The binder, an antibody Fv, covers one helix of glutaredoxin, where a hydrophobic patch lies among charged side chains, and reaches onto a second helix and a neighbouring strand. All structures, and all verdicts on binding, come from computation rather than measurement.

Target: MTFVVYSKDGCPYCTKVEQVLKLAELKHVIYKLDTDYTRQEFYEKFGRGSTFPKVTCDDKTIGGCTETVQYLRENKLV

Starting design: VH: QVQLVQSGAEVKKPGSSVKVSCKASGYISDFDTLSWVRQAPGQGLEYLGIIIFFIDLTNYNEKFKGRVTITADKSTSTAYMELSSLRSEDTAVYYCARTEDDDTGGGEGLDVWGQGTMVTVSS VL: DVVMTQSPLSLPVTLGQPASISCRSSQSLVDSNRNTLLYWFQQRPGQSPRRLIYKVSNRDSGVPDRFSGSGSGTDFTLKISRVEAEDVGVYYCMQDLRTPYTFGQGTKLEIK

The two are predicted to dock like this:
């Protein structure tokens, strides 16, 4: 089970979800906008109008920071 | 500015439990954390665990093998640390410390500390 | 666990002279955002620890400018340019990149 965070610089909720995954001791990878992917690739993957962060678990989209916290609780991963 | 006020000193017998409180005054944001750190007499600092205050996410130092439990009461802005199955080597000052979740996303590192709670374990 | 090793463990200093404390980590303290998660604390006799420096080199509010931090990766230094009597105490480095959070052993600073 591996989480992927699609993040960008200057994104407070990106950092918040990173801390959540760290403290939950869950395996995760951080991708950075304009280093690991483009904004076009982001919108192609998550849809136009999507906001940061976006989190996936084993390639399934969970959502942003709030949705990720809820997902962890519902699945008893915290 | 946040201040952390801890409960008073405790004297306990081996095998019992202790529950130390840490009340935060001032504003606490959703992702602020409270950590517990102890210091045995004449010794250094040792991390016990942490809670993200309003989401109840905890992380514990495995050294304590499930003897430590950290909780929070959001209505009173108070965190608690309970240490069970006490031994004489658990005699220490127990500190709570906060990490402010700043809006830059980079703030960690225990910026505010409580006054400490002395816990003495003796038979 | 990330091991934090301080040197020296005891540091007697003549009043008004500089002091230097080393901290080494067993692994890099650089996170995915290029922040280096290394902190310095001062514990005066009978008091709670007080953070002096966050993220290697940033002084907290109210910390005198005679305190400075430097370093990168795994090798860090706290310097006091001119030691004053109020600087007596134990100094700790800490990392919070990985759980459990870990501290150095402490460096006891004394006036000769």
């Amino acid at each position: 089970m591996t989480f992927v965070v699609y993040s960008k610089d200057g994104c407070p909720y990106c950092t918040k979800v990173e801390q959540v995954l760290k403290l939950a001791e869950l395996k995760h990878v951080i991708y950075k906008l304009d280093t690991d992917y483009t904004r076009q690739e982001f919108y192609e993957k998550f849809g136009r109008g999507s906001t940061f962060p976006k989190v996936t678990c084993d390639d399934k989209t969970i959502g942003g920071c709030t949705e990720t916290v809820q997902y962890l609780r519902e699945n008893k991963l915290v | 500015q946040v201040q952390l006020v801890q409960s008073g000193a405790e004297v306990k017998k081996p095998g019992s439990s202790v529950k130390v409180s840490c009340k935060a005054s001032g504003y606490i944001s959703d992702f602020d954390t409270l950590s517990w750190v102890r210091q045995a007499p004449g010794q250094g600092l040792e991390y016990l665990g942490i809670i993200i205050f309003f989401i109840d996410l905890t992380n514990y130092n495995e050294k304590f093998k499930g003897r430590v439990t950290i909780t929070a009461d959001k209505s009173t802005s108070t965190a608690y640390m309970e240490l069970s199955s006490l031994r004489s080597e658990d005699t220490a000052v127990y500190y709570c410390a906060r990490t402010e979740d700043d809006d830059t996303g980079g703030g960690e590192g225990l910026d505010v500390w409580g006054q400490g709670t002395m816990v003495t374990v003796s038979s | 666990d990330v091991v934090m090793t301080q040197s020296p463990l005891s540091l007697p200093v003549t009043l008004g002279q500089p002091a230097s404390i080393s901290c080494r980590s067993s692994q890099s303290l650089v996170d995915s955002n290029r922040n280096t998660l290394l902190y310095w604390f001062q514990q005066r006799p009978g008091q709670s620890p007080r953070r002096l420096i966050y993220k290697v080199s940033n002084r907290d509010s109210g910390v005198p400018d005679r305190f400075s931090g430097s370093g990168s990766g795994t090798d860090f230094t706290l310097k006091i340019s001119r030691v004053e009597a109020e600087d007596v105490g134990v100094y700790y480095c800490m990392q919070d990149l990985r759980t459990p959070y870990t501290f150095g052993q402490g460096t006891k600073l004394e006036i000769k």

Numbering is sequential along each chain. Binder residues are marked VH or VL, and unmarked residues are the target's. Initially, VH Phe31, VH Ile50, VH Ile52 and VH Leu57 cover the patch formed by Val20, Leu23 and Cys65, while VH Asp101 pairs with Lys16.

## Variant 1

VH I50L+N59E changes two residues resting on Leu23; VH Asn59 also hydrogen-bonds to its backbone and to Glu25. Computed binding goes down sharply, and no reliable complex emerges. Glutamate cannot donate hydrogen bonds and may repel Glu25, though the leucine could also contribute.

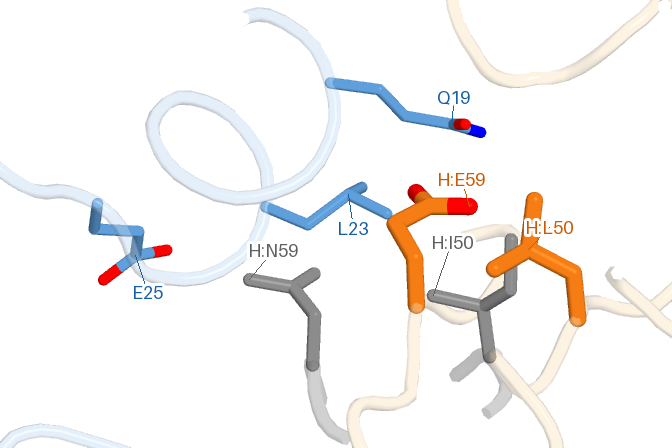
VH I50L+N59E near Gln19, Leu23 and Glu25, with old side chains gray, new ones orange and target residues blue. The close-ups each come from a single predicted structure, whose polar contacts are dashed; the discussion ignores those that don't recur across predictions.

## Variant 2

VH G105N replaces a CDR-H3 glycine that grazes Thr15. Predicted affinity is essentially unchanged, and the edit is not kept. The asparagine finds no lasting partner, which probably explains the indifference.

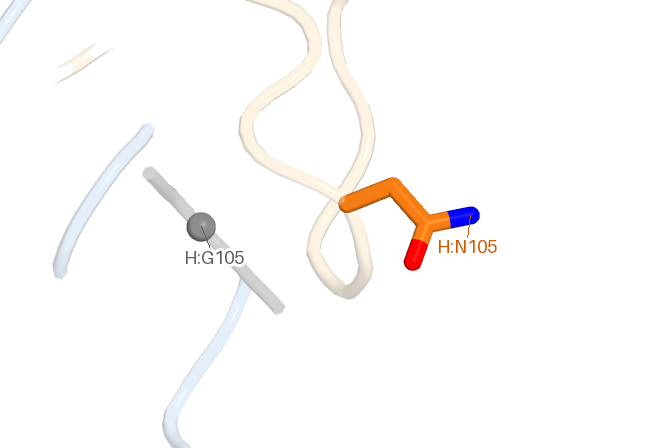
VH G105N, with the old binder overlaid on the new pose and no target residue close enough to draw.

## Variant 3

VH I50M+L57Y+N59V alters three contacts with Leu23, including the leucine that also reaches Val20, Ala24 and Val78. The modelled interaction gets much weaker, and the binder cannot be placed reliably. Valine lacks the asparagine's hydrogen-bonding amide and tyrosine may crowd the patch, but their effects are not separated.

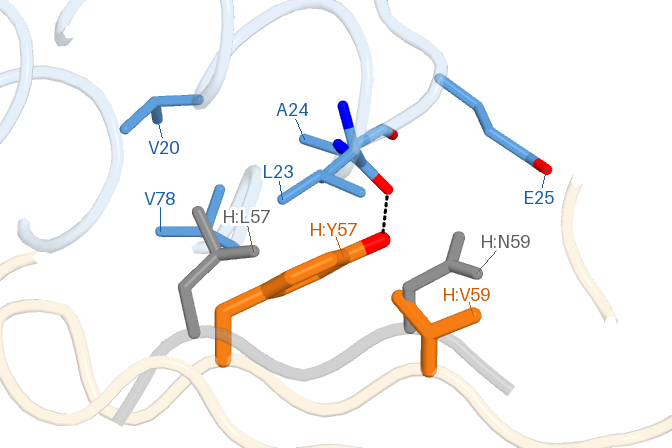
VH L57Y+N59V near Val20, Leu23, Ala24, Glu25 and Val78.

## Variant 4

VH T33D+E108T comes with VL S32T. VH Thr33 brushes Gln19, VH Glu108 has no stable contact, and VL Ser32 bonds to Glu18 and touches Ile30. The predicted effect is negative. VH Asp33 engages Lys16 and Gln19, but the binder shifts and VH Phe31 leaves Val20 and Cys65. VL Thr32 also lacks the Glu18 bond, so either loss could matter.

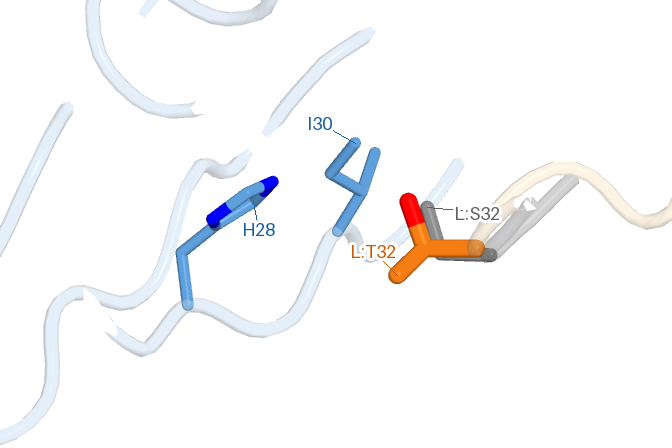
VL S32T near His28 and Ile30, with the old binder overlaid on the new pose.

## Variant 5

VH L57I reshapes the CDR-H2 side chain lying against Val20, Leu23, Ala24 and Val78. Computed binding goes up, making this the baseline. Isoleucine keeps only Val20 and Val78, so the contacts alone do not explain the gain; its branching may fit there better.

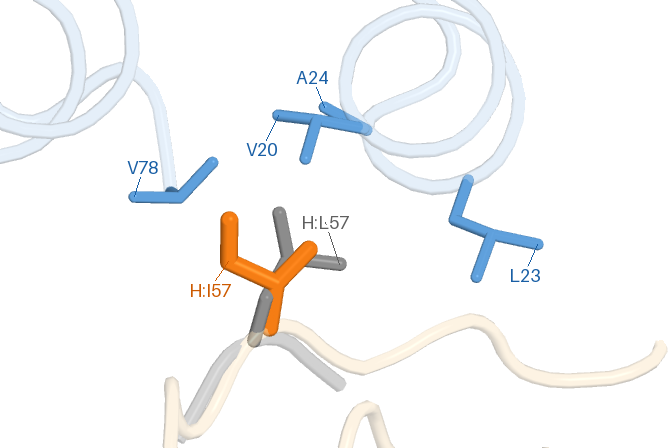
VH L57I among Val20, Leu23, Ala24 and Val78.

## Variant 6

VH F31G+D101E and VL D96G alter the ring on Lys16, Val20 and Cys65, the Lys16 salt bridge, and a residue whose backbone bonds to Lys22. Predicted affinity is far lower. Both polar links survive, but VH Gly31 hardly reaches the target and the binder moves. Losing the ring is the likeliest cause, though it is not tested alone.

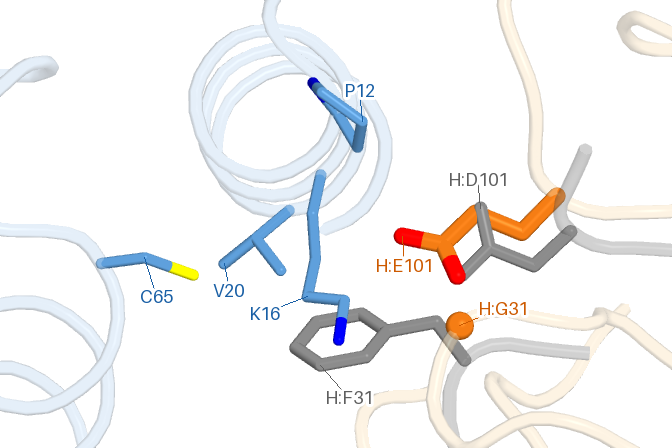
VH F31G+D101E near Pro12, Lys16, Val20 and Cys65.

## Variant 7

VH T33D alone puts a charge where threonine skims Gln19. The modelled interaction gets weaker. Aspartate gains a salt bridge to Lys16 and a hydrogen bond to Gln19, but VH Phe31 slides from Cys65 toward Pro12 and Tyr13, while VH Ile52 and VH Ile57 lose Val20. The new polar bonds seem to pull the binder off its hydrophobic seat.

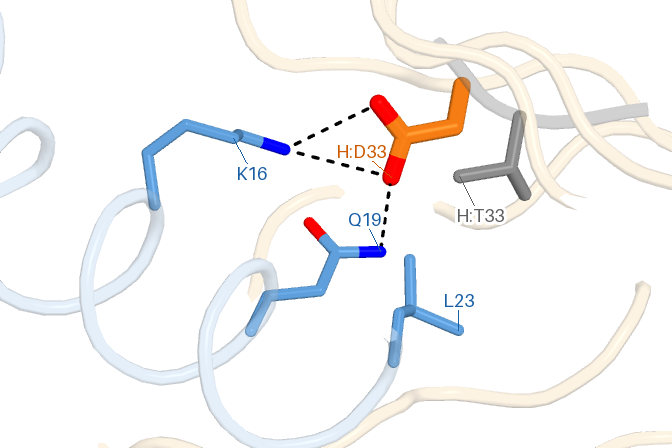
VH T33D near Lys16, Gln19 and Leu23.

## Variant 8

VH T58F and VL N33Q replace a threonine at the edge of Leu23 and an asparagine bonded to Lys32. Computed binding goes down. The phenylalanine stays marginal, while the glutamine bonds to the Lys8 backbone instead. That may be a poor exchange, even though VH Ile57 gains Leu23 and Ala24.

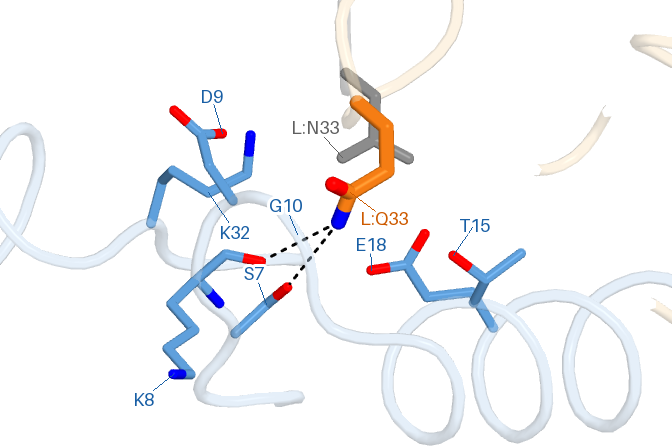
VL N33Q near Lys8, Asp9, Glu18 and Lys32.

## Variant 9

VH G105N joins VL N33H+R34L. The glycine has no stable partner, VL Asn33 bonds to Lys32, and VL Arg34 forms a salt bridge with Asp9. Predicted affinity is higher, and all three edits enter the baseline. VL His33 hydrogen-bonds to Ser7, Asp9 and Glu18 and lies against both acids, while VL Leu34 only grazes Lys32 and VH Asn105 stays free. The histidine's network plausibly outweighs the lost bonds, though no variant isolates it.

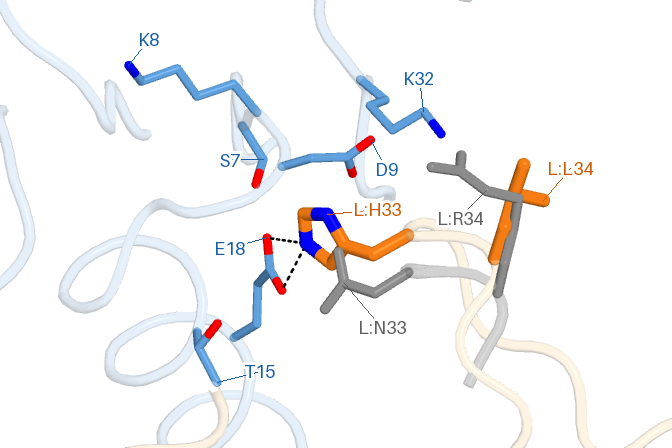
VL N33H+R34L near Ser7, Asp9, Glu18 and Lys32.

## Variant 10

VH T33D+G107L changes the threonine bordering Gln19 and Leu23 and an unengaged glycine. The predicted effect is negative. VH Leu107 reaches Thr15 and Gln19, but VH Asp33 again takes Lys16, and the shifted VH Phe31 loses Val20 and Cys65. The added packing apparently cannot compensate.

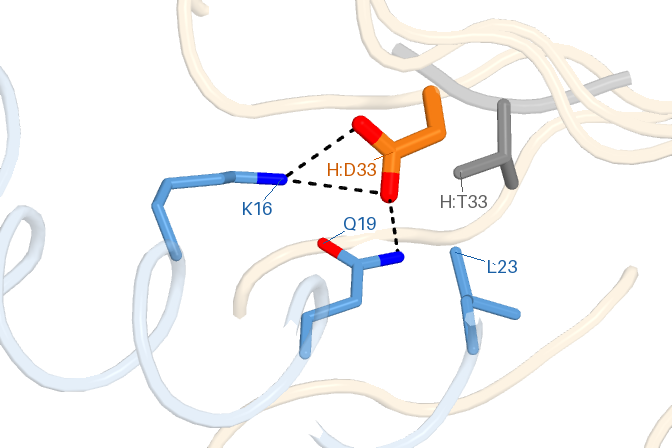
VH T33D beside Lys16, Gln19 and Leu23.

## Variant 11

VH T33D+I52L+T104G edits the same threonine, the isoleucine on Val20 and Leu23, and a free CDR-H3 residue. Computed binding goes down. VH Leu52 trades Val20 for Gln19, and the VH Gly104 backbone bonds to Thr15. The binder moves off Val20 much as with VH T33D alone, suggesting a shared cause.

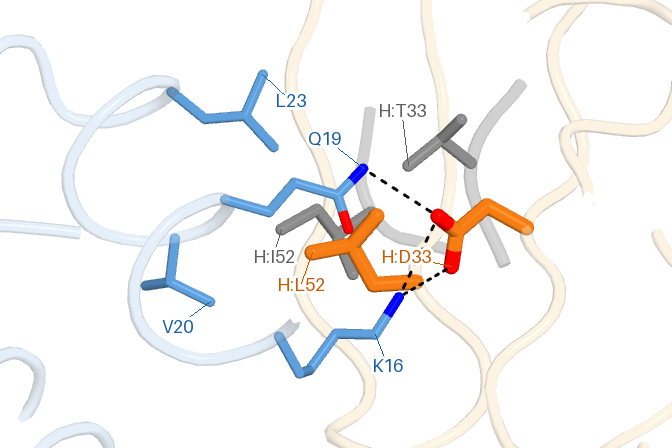
VH T33D+I52L near Lys16, Gln19, Val20 and Leu23.

## Variant 12

VH T33H+D101E enlarges the residue beside Gln19 and lengthens the acid paired with Lys16. Predicted affinity is lower. Histidine leans on Gln19, while glutamate keeps the salt bridge but no longer lies against Lys16. Crowding or looser packing could be responsible.

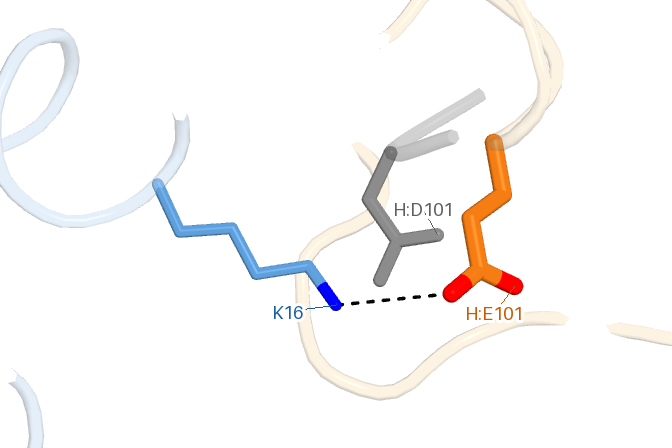
VH D101E beside Lys16.

## Variant 13

VH T33D is tried alone on the current baseline, where threonine lightly contacts Gln19 and Leu23. The modelled interaction gets much weaker. Aspartate bonds to Lys16 and Gln19 as the binder shifts, VH Phe31 loses Val20 and Cys65, and VH Ile52 loses Val20. Hydrophobic coverage again appears worth more than an extra salt bridge.

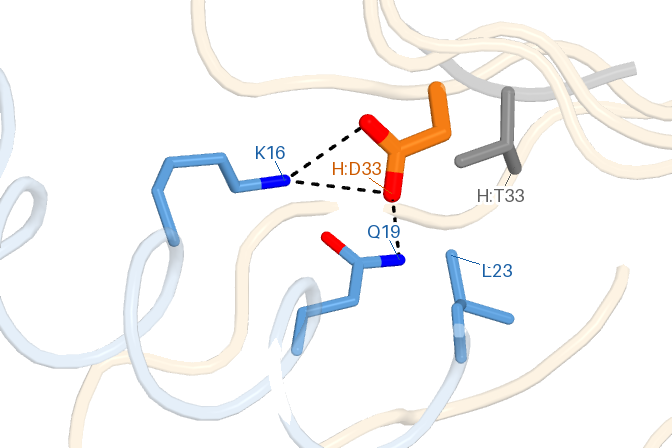
VH T33D with Lys16, Gln19 and Leu23.

## Variant 14

VH D103S and VL Y101D replace an aspartate bonded to Thr15 and a tyrosine skirting Gln19, Lys22 and Leu23. The predicted effect is negative. Neither new residue holds a contact, and a new salt bridge from VL Asp96 to Lys22 seems insufficient to cover the loss.

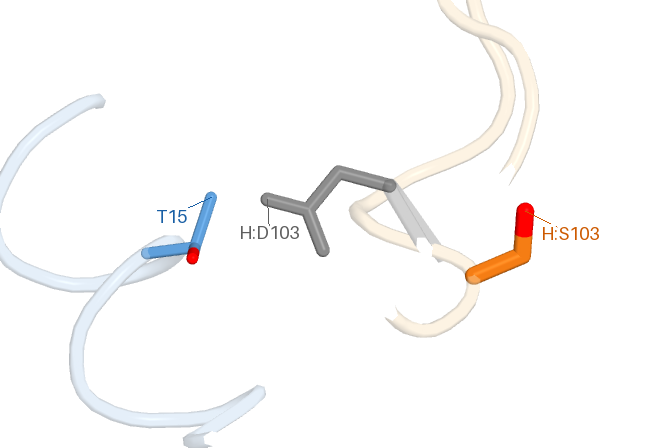
VH D103S beside Thr15.

## Variant 15

VH T33D+I55N+G106R changes the threonine near Gln19, an isoleucine whose backbone bonds to Arg73, and a glycine without a partner. Computed binding goes down steeply. VH Asn55 preserves the backbone bond, and VH Arg106 adds Thr15 and a salt bridge to Glu18. Yet VH Phe31 loses Val20 and Cys65 and VH Ile57 loses Val78, probably in part through the shift that accompanies VH Asp33.

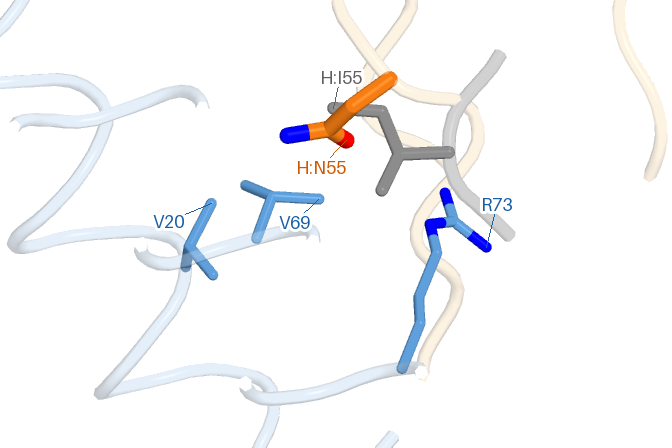
VH I55N near Val20, Val69 and Arg73.

## Variant 16

VL S32V+T99V replaces a serine against Ile30 and a threonine just reaching Leu23 and Glu25. The modelled interaction gets stronger, and both edits join the baseline. VL Val32 keeps Ile30 and adds a backbone hydrogen bond to Lys32, while VL Val99 settles against Glu25. Both may tighten the rim, in unknown proportions.

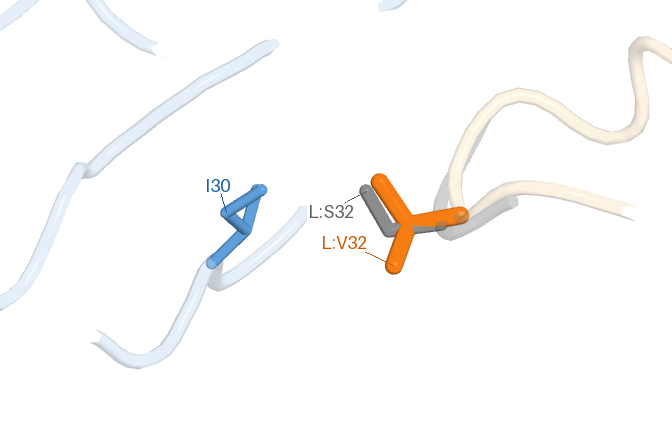
VL S32V beside Ile30.

## Variant 17

VH T33D+G106R and VL L97R change residues in glancing contact with Gln19, Thr15 and Lys22, respectively. Predicted affinity is much lower. VH Asp33 bonds to Gln19, the VL Arg97 backbone bonds to Lys22, and VH Arg106 remains peripheral. Even without the extra Lys16 salt bridge, VH Phe31 loses Val20 and Cys65, and VL Val32 loses its Lys32 bond. These losses likely dominate.

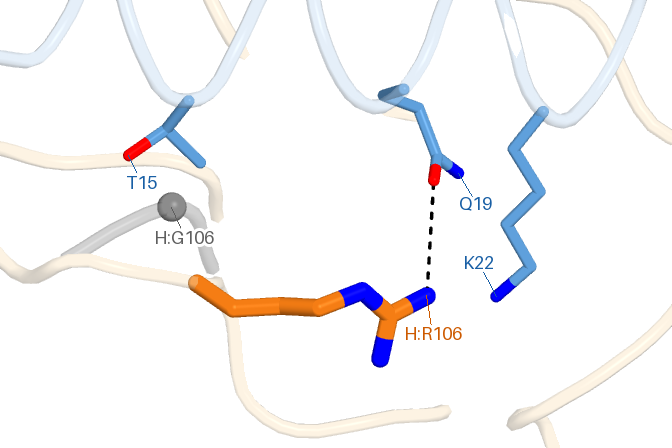
VH G106R near Thr15, Gln19 and Lys22.

## What the predictions favor

The best design is variant 16, carrying VH L57I+G105N and VL S32V+N33H+R34L+T99V. Its predicted affinity is far higher than that of the starting design.

Final design: VH: QVQLVQSGAEVKKPGSSVKVSCKASGYISDFDTLSWVRQAPGQGLEYLGIIIFFIDITNYNEKFKGRVTITADKSTSTAYMELSSLRSEDTAVYYCARTEDDDTNGGEGLDVWGQGTMVTVSS VL: DVVMTQSPLSLPVTLGQPASISCRSSQSLVDVHLNTLLYWFQQRPGQSPRRLIYKVSNRDSGVPDRFSGSGSGTDFTLKISRVEAEDVGVYYCMQDLRVPYTFGQGTKLEIK

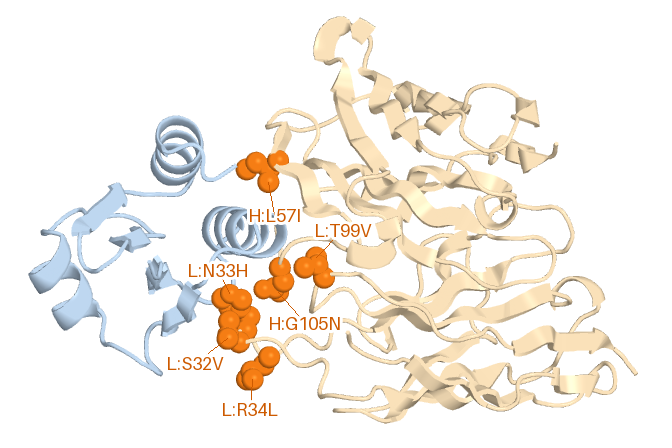
The final complex, with the target pale blue, the binder pale orange and side chains that differ from the start as orange spheres.

The predictions favor a hydrophobic centre: an aromatic ring at VH 31 over Lys16, Val20 and Cys65, and isoleucines at VH 50, 52 and 57 across Val20, Leu23 and Val78. Around it they favor the VH Asn59 amide for the Leu23 backbone and Glu25, the short acid VH Asp101 for Lys16, and VL His33 for Asp9 and Glu18. Compact valines suit VL 32 and 99 at the rim. Most of these preferences rest on combined edits.

They disfavor removing the VH 31 ring, rebuilding VH 50 and 59 together, and stripping VH Asp103 and VL Tyr101 together. Most consistently, they favor a small, neutral threonine over aspartate at VH 33. On this surface, new polar bonds are not expected to repay lost packing around Val20 and Cys65.